Researcher: The target is the J domain of chicken DnaJ homolog subfamily C member 3: DYYKILGVKRNARKQEIIKAYRKLASQWHPDNFQSEEEKKKAEKKFIDIAAAKEVLTDPEMRRKFDAGE

The starting binder is a nanobody: EVQLVESGGGLVQPGGSLRLSCAASGRTSDLYVMGWYRQAPGKGRELVAGIDTLIDYTGYADSVKGRFTISRDNAKNTLYLQMNSLRPEDTAVYYCAFASSILLFFRHGKAHYWGQGTLVTVSS

Here is the predicted structure of the unmutated complex.
């Protein structure tokens, strides 16, 4: 669930989605972590955060996601 | 509609340097990721470097790390690629591209807009 990944409500506006992306992507940037295992975990979260932002900030992709397509 | 125009390509000897420019016109406000791809004759297009401006992330292909530097000038809406210590294997057509997301650009090799390309030839 992309909304859960970004920690925003289903009715979040684009501005809120981008603000959540900037915060979470910066938090989970792999350079913030030391061990290789922590870096891999952070990268996985970073990819999920970026995918959520990509889908939810594109009107057509968001519409399809909300419709269950 | 966005138009991207590359310049600065040319013929250079190994070890030399070139600086590529990509002038963007039109509405780029939602195109947060920008960068360069290249395509050598008879080969596929490959990532060179890119920037995600929302988080100030900069990424490089391993083959160019330490030799190439990507940068941009917001006032001029222009993207640059400084290429140092050039090698014959850097010979390619270089394309600038603008995209909406880091995954589209860096992982999927896709972009909303592509330039027409500028040729870089590295040869003795």
């Amino acid at each position: 669930d992309y909304y859960k990944i970004l920690g925003v409500k289903r009715n979040a506006r684009k501005q809120e989605i981008i603000k959540a992306y900037r915060k979470l992507a910066s938090q989970w940037h792999p350079d913030n972590f030391q061990s290789e295992e922590e870096k891999k975990k952070a990268e996985k979260k970073f990819i999920d955060i970026a995918a959520a932002k990509e889908v939810l900030t594109d009107p057509e992709m968001r519409r399809k996601f909300d419709a269950g397509e | 509609e966005v138009q991207l125009v590359e310049s600065g390509g040319g013929l250079v000897q190994p070890g030399g340097s070139l600086r590529l420019s990509c002038a963007a016109s039109g509405r780029t406000s939602d195109l947060y990721v920008m960068g360069w791809y290249r395509q050598a004759p008879g080969k596929g297009r490959e990532l060179v470097a890119g920037i995600d401006t929302l988080i100030d992330y900069t990424g490089y292909a391993d083959s160019v790390k330490g030799r190439f530097t990507i940068s941009r000038d917001n006032a001029k809406n222009t993207l640059y690629l400084q290429m140092n210590s050039l090698r014959p294997e850097d010979t390619a057509v270089y394309y600038c591209a603008f995209a909406s997301s880091i995954l589209l650009f860096f992982r999927h090799g896709k972009a909303h807009y592509w330039g027409q390309g500028t040729l870089v030839t590295v040869s003795s």

How does it sit?

Modeller: Every structure and binding effect here is a computational prediction, not a measurement. Numbering runs sequentially along each chain, without an antibody scheme.

The binder meets a mostly helical surface. In CDR1, D30 forms a salt bridge with target K14, and Y32 rests on K53. In CDR2, D52 hydrogen-bonds to target Y21, while L54 lies against I18 and Y21 and makes a backbone hydrogen bond with R22. Binder I55 covers A25 and F46, and Y57 meets H29 in a target loop.

In CDR3, S100 makes a backbone hydrogen bond with target K53, and S101 hydrogen-bonds to E54. Binder I102 sits on F46, L103 covers I47, A50 and A51, and R107 pairs with E43 while leaning on I47.

Researcher: Does the L104I variant gain or lose affinity?

Modeller: Neither; predicted affinity is about the same. In CDR3, leucine only grazes target E54, and isoleucine packs against it. Extra hydrocarbon contact with an acidic residue apparently offers little. The starting design remains the running best.

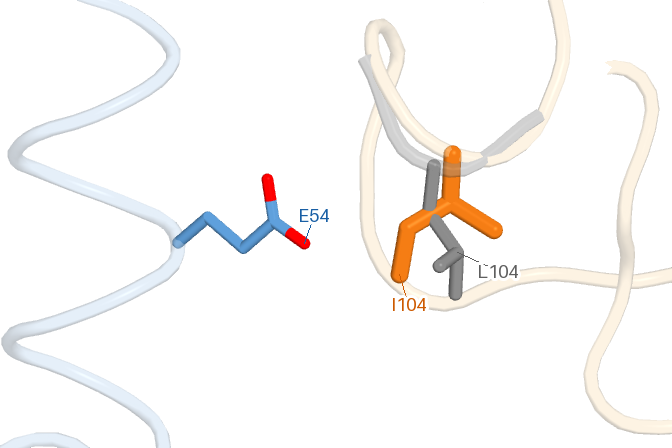
L104I beside target E54, with the old side chain gray, the new one orange and the target's residues blue. Only one of the repeated predictions is pictured each time, with dashes for its possible hydrogen bonds; the text counts only contacts that most of the models share.

Researcher: Could Y57F+I102L give the binder a tighter hold?

Modeller: No, the predicted hold is far looser, and the pair is dropped. Binder Y57 rests on target H29 and I102 on F46, but the variant has no reliable pose. Either the missing hydroxyl or the shifted branch point could be responsible, conservative though both look.

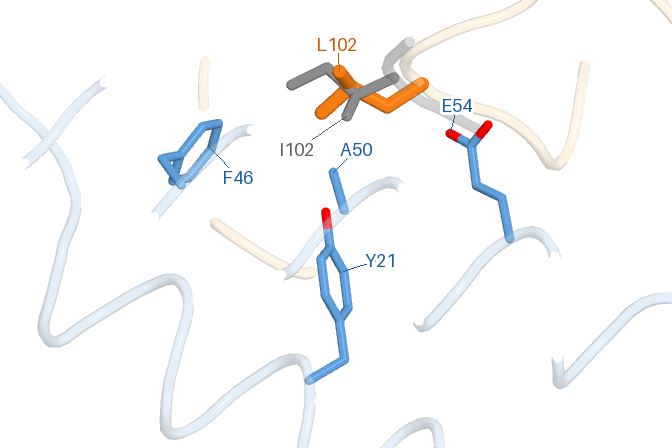
I102L with target Y21, F46, A50 and E54.

Researcher: Should L31S+D56G go into affinity maturation?

Modeller: No; it is predicted to undermine binding severely. Neither L31 in CDR1 nor D56 in CDR2 touches the target steadily, so contacts don't explain why the placement becomes uncertain. These residues may support the loops' shapes, which a smaller serine or flexible glycine could disturb.

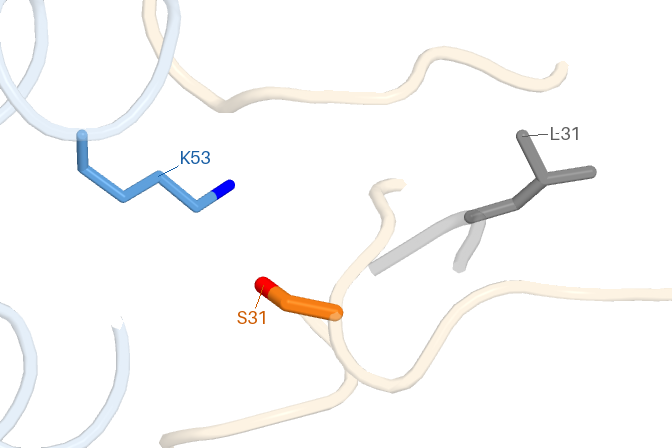
L31S near target K53, with the variant laid onto the earlier design's pose.

Researcher: Which binds more tightly, Y57H+R107K or the running best?

Modeller: The variant, by prediction, and it becomes the running best. Like tyrosine, H57 packs against target H29, but it adds hydrogen bonds to H29 and D31. K107 keeps arginine's salt bridge with E43 and contact with I47. Elsewhere, binder L54 gains target K53 and I102 gains Y21, while I55 and I102 lose F46. Histidine can both donate and accept hydrogen bonds, which plausibly suits this polar loop, though the two substitutions cannot be credited separately.

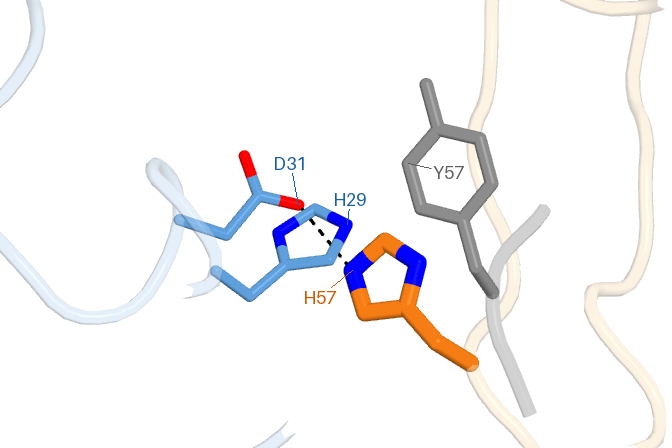
Y57H with target H29 and D31.

Researcher: Relative to the running best, does Y32I+I55D lose or gain affinity?

Modeller: It loses a great deal of predicted affinity and is set aside. Binder Y32 brushes target K14, I18 and K53, and I55 lies on R22 and A25; the variant finds no dependable pose. Aspartate might seem a partner for R22, but charge is probably costly against alanine and arginine's hydrocarbon stem. Losing the aromatic ring at 32 may also matter.

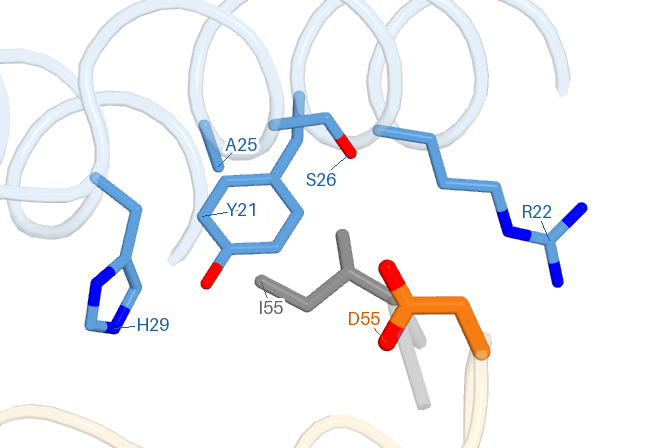
I55D laid onto the earlier design's pose, with target Y21, R22, A25, S26 and H29.

Researcher: Is binding impaired by L54I+H108R?

Modeller: No, it is predicted to improve, and both substitutions join the running best. Binder I54 retains leucine's packing on target Y21 and K53 and the backbone hydrogen bond with R22, and adds packing on I18 and R22. Neither histidine nor arginine at 108 in CDR3 makes steady contact. A better fit for isoleucine's branched shape is a reasonable inference, but an indirect contribution from R108 remains possible.

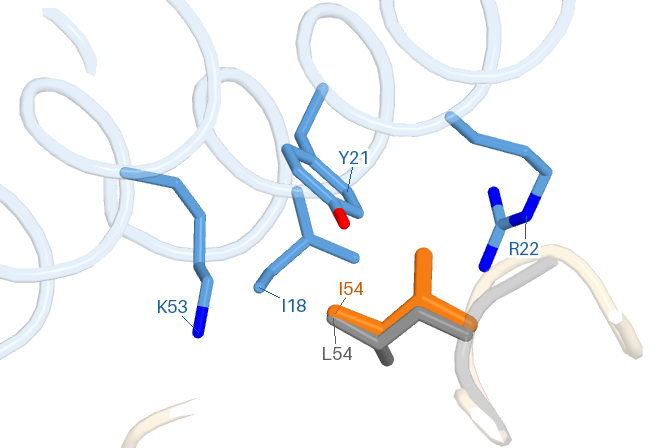
L54I with target I18, Y21, R22 and K53.

Researcher: Tell me whether I55W+L104K gains or loses affinity.

Modeller: It loses heavily in the prediction, so neither is kept. Binder I55 fits against target R22 and A25, and L104 skims E54; the variant cannot be placed with confidence. Tryptophan may be too bulky against that helix. Lysine could in principle pair with E54, but its own effect cannot be separated here.

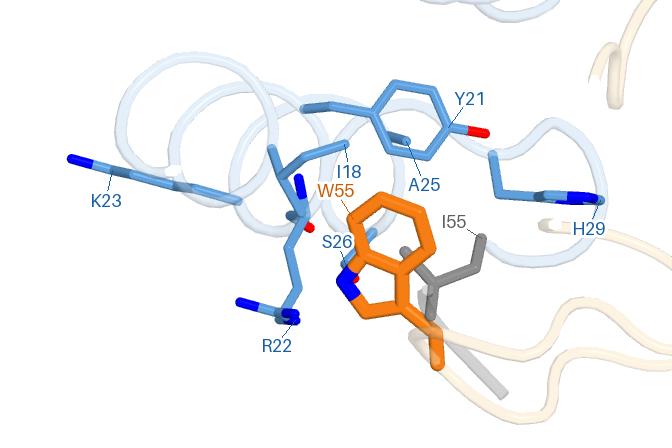
I55W laid onto the earlier design's pose, with nearby target residues including R22, A25 and S26.

Researcher: Could D30V+L104I tighten the hold?

Modeller: No, the modelled hold is much looser, and the running best stands. Valine at 30 replaces the salt bridge to target K14 with a glancing touch, and I104 loses leucine's slight contact with E54. Binder Y32 shifts from I18 to K53, D52 stops packing on Y21, and I54 loses K53. Since L104I alone makes little difference in the starting design, the missing charge pair is the likelier cause.

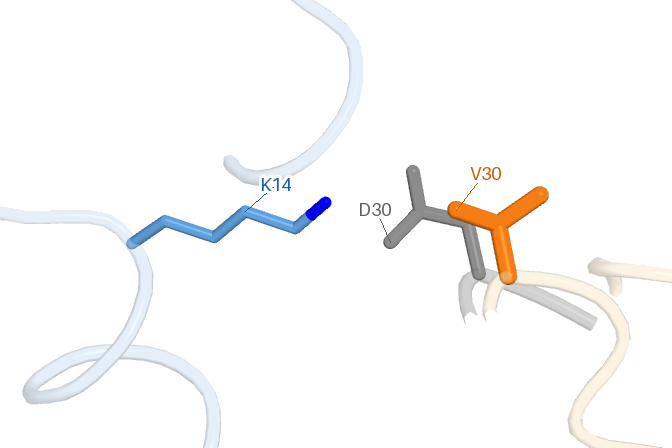
D30V beside target K14.

Researcher: Should L104N go into affinity maturation?

Modeller: Yes; it is predicted to boost binding and is carried into the running best. Asparagine, like leucine, scarcely reaches target E54. Binder S101 gains packing on E54, while I102 loses Y21. These small shifts don't fully explain the gain. A polar amide may suit this lightly engaged position better than leucine or isoleucine, or may help shape CDR3.

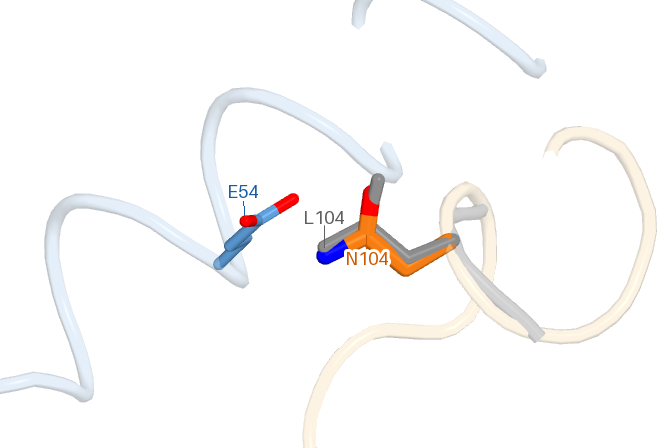
L104N beside target E54.

Researcher: Compare I55W+H57V with the running best: which binds more tightly?

Modeller: The running best, by a wide predicted margin. The variant has no trustworthy pose. Valine cannot supply binder H57's side-chain hydrogen bonds to target H29 and D31, and tryptophan may crowd the spot I55 occupies on R22 and A25. Both variants containing W55 fare badly, though each carries another substitution.

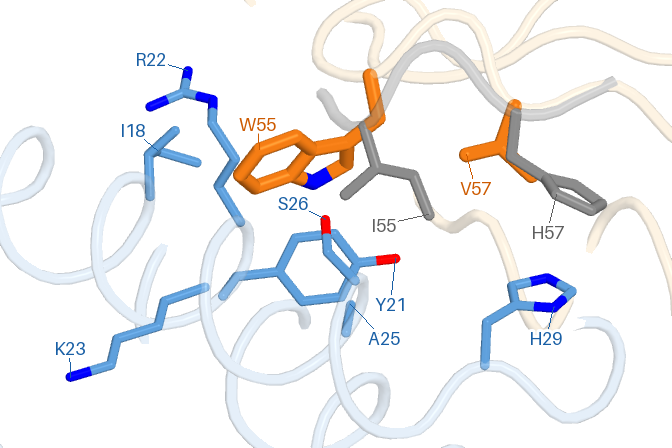
I55W+H57V laid onto the earlier design's pose, with target residues including R22, A25 and H29.

Researcher: Does I102F lose or gain affinity relative to the running best?

Modeller: It loses predicted affinity and is not kept. In the running best, binder I102 rests on target F46, as does phenylalanine in the variant. Binder I55 also gains F46 and R108 forms a salt bridge with E54, but I54 loses K53. The larger ring may nudge the loops out of their best fit, and the added contacts do not compensate.

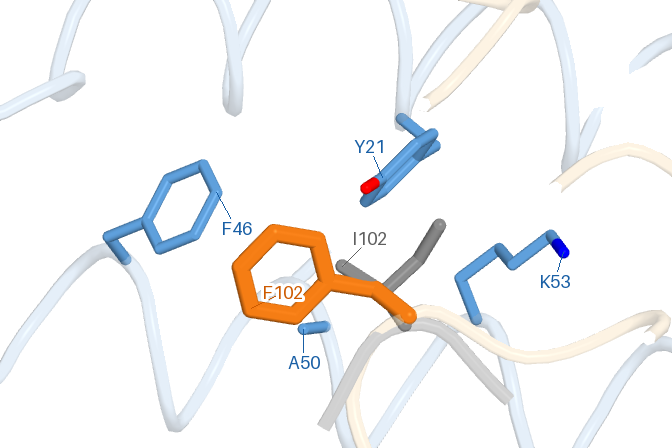
I102F with target Y21, F46, A50 and K53.

Researcher: Is binding impaired by I102M?

Modeller: Yes, badly, according to the prediction, so isoleucine stays. Methionine keeps target F46 and reaches A50, and binder R108 again pairs with E54. However, packing is lost between binder D52 and Y21, I54 and K53, and L103 and I47. Taken with phenylalanine, this suggests that position 102 needs isoleucine's compact shape as well as hydrophobicity.

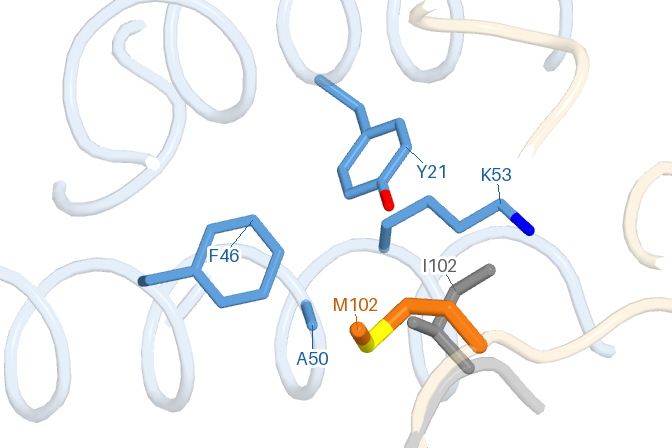
I102M with target Y21, F46, A50 and K53.

Researcher: Does I54L+I55V gain or lose affinity?

Modeller: The predicted loss is large, and both isoleucines stay. Binder L54 keeps target I18, Y21, K53 and the backbone hydrogen bond, but no longer packs on R22. The shorter V55 keeps R22 and loses A25, while H57 loses its hydrogen bond to D31. The pair seems to loosen CDR2 along the helix and into the target loop.

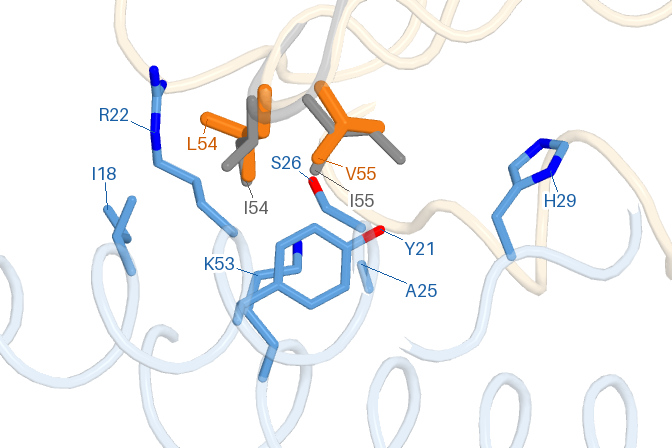
I54L+I55V with target residues including I18, Y21, R22, A25 and H29.

Researcher: Could Y32Q+L103R give a tighter hold?

Modeller: No, a far looser one is expected, and the pair is discarded. Binder Y32 now lies on target I18, and L103 covers I47, A50 and A51; with the substitutions, the pose is uncertain. Both put polar groups against nonpolar surface, and arginine looks especially awkward on a patch with nothing to balance its charge, though neither is isolated.

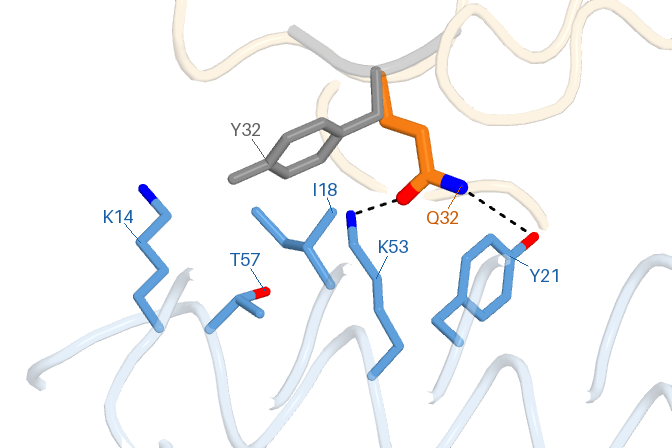
Y32Q with target K14, I18, Y21, K53 and T57.

Researcher: Should L103M+N104P go into affinity maturation?

Modeller: No; predicted binding falls sharply, and no convincing pose emerges. Methionine is hydrophobic but may fit target I47, A50 and A51 less snugly than leucine. Binder N104 only brushes E54, but proline restricts the backbone and could bend CDR3. Either might account for the loss.

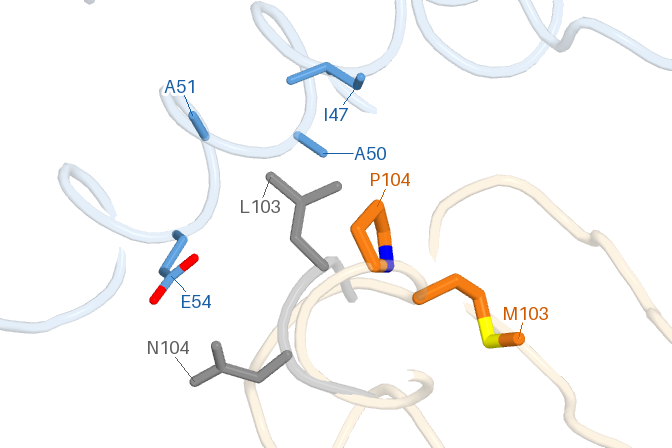
L103M+N104P laid onto the earlier design's pose, with target I47, A50, A51 and E54.

Researcher: Which binds more tightly, D30F+S101I or the running best?

Modeller: The running best is predicted to bind far more tightly, and the variant's placement is unreliable. Phenylalanine cannot form binder D30's salt bridge with target K14, and isoleucine lacks the hydroxyl that S101 can offer E54. Both charged target residues probably prefer polar partners, though the loss cannot be divided between them.

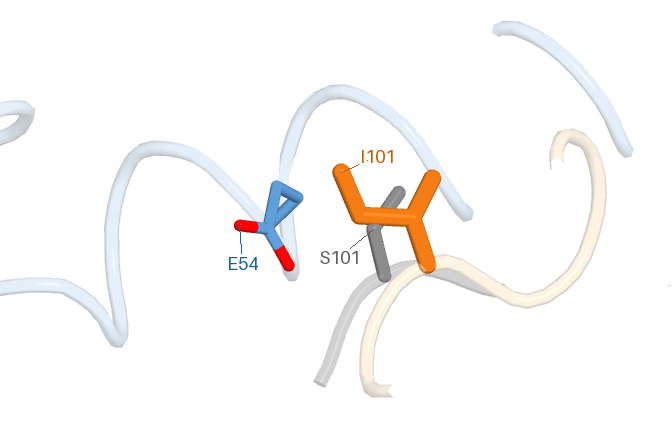
S101I beside target E54.

Researcher: Which design is best overall, and what does this target want?

Modeller: The best carries L54I+Y57H+L104N+R107K+H108R. It is predicted to bind far better than the start, with a confidently modelled interface: EVQLVESGGGLVQPGGSLRLSCAASGRTSDLYVMGWYRQAPGKGRELVAGIDTIIDHTGYADSVKGRFTISRDNAKNTLYLQMNSLRPEDTAVYYCAFASSILNFFKRGKAHYWGQGTLVTVSS

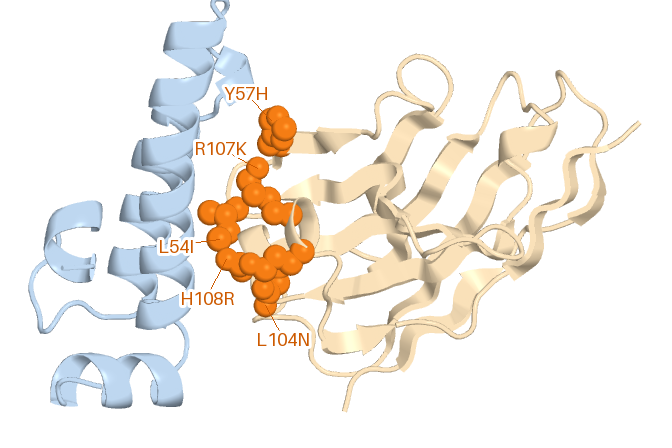
The final complex, with the target pale blue, the binder pale orange and side chains that differ from the start as orange spheres.

Modeller: The predictions favor closely fitted aliphatic side chains at the centre: binder I54 against target I18, Y21, R22 and K53, I55 against R22 and A25, I102 on F46, and L103 over I47, A50 and A51. Binder Y32 adds aromatic packing on I18.

Around them, they favor matched polar partners: binder D30 for target K14, D52 for Y21, H57 for H29 and D31, S101 for E54, and K107 for E43, with S100 making a backbone hydrogen bond to K53. At 104, asparagine does better than leucine despite hardly touching the target.

They disfavor phenylalanine or methionine at 102. Less certainly, because the substitutions come in pairs, they argue against resizing 55, putting charge at 55 or 103, making 30, 57 or 101 nonpolar, placing proline at 104, or trimming loop residues such as L31 and D56 merely because they make no steady contact.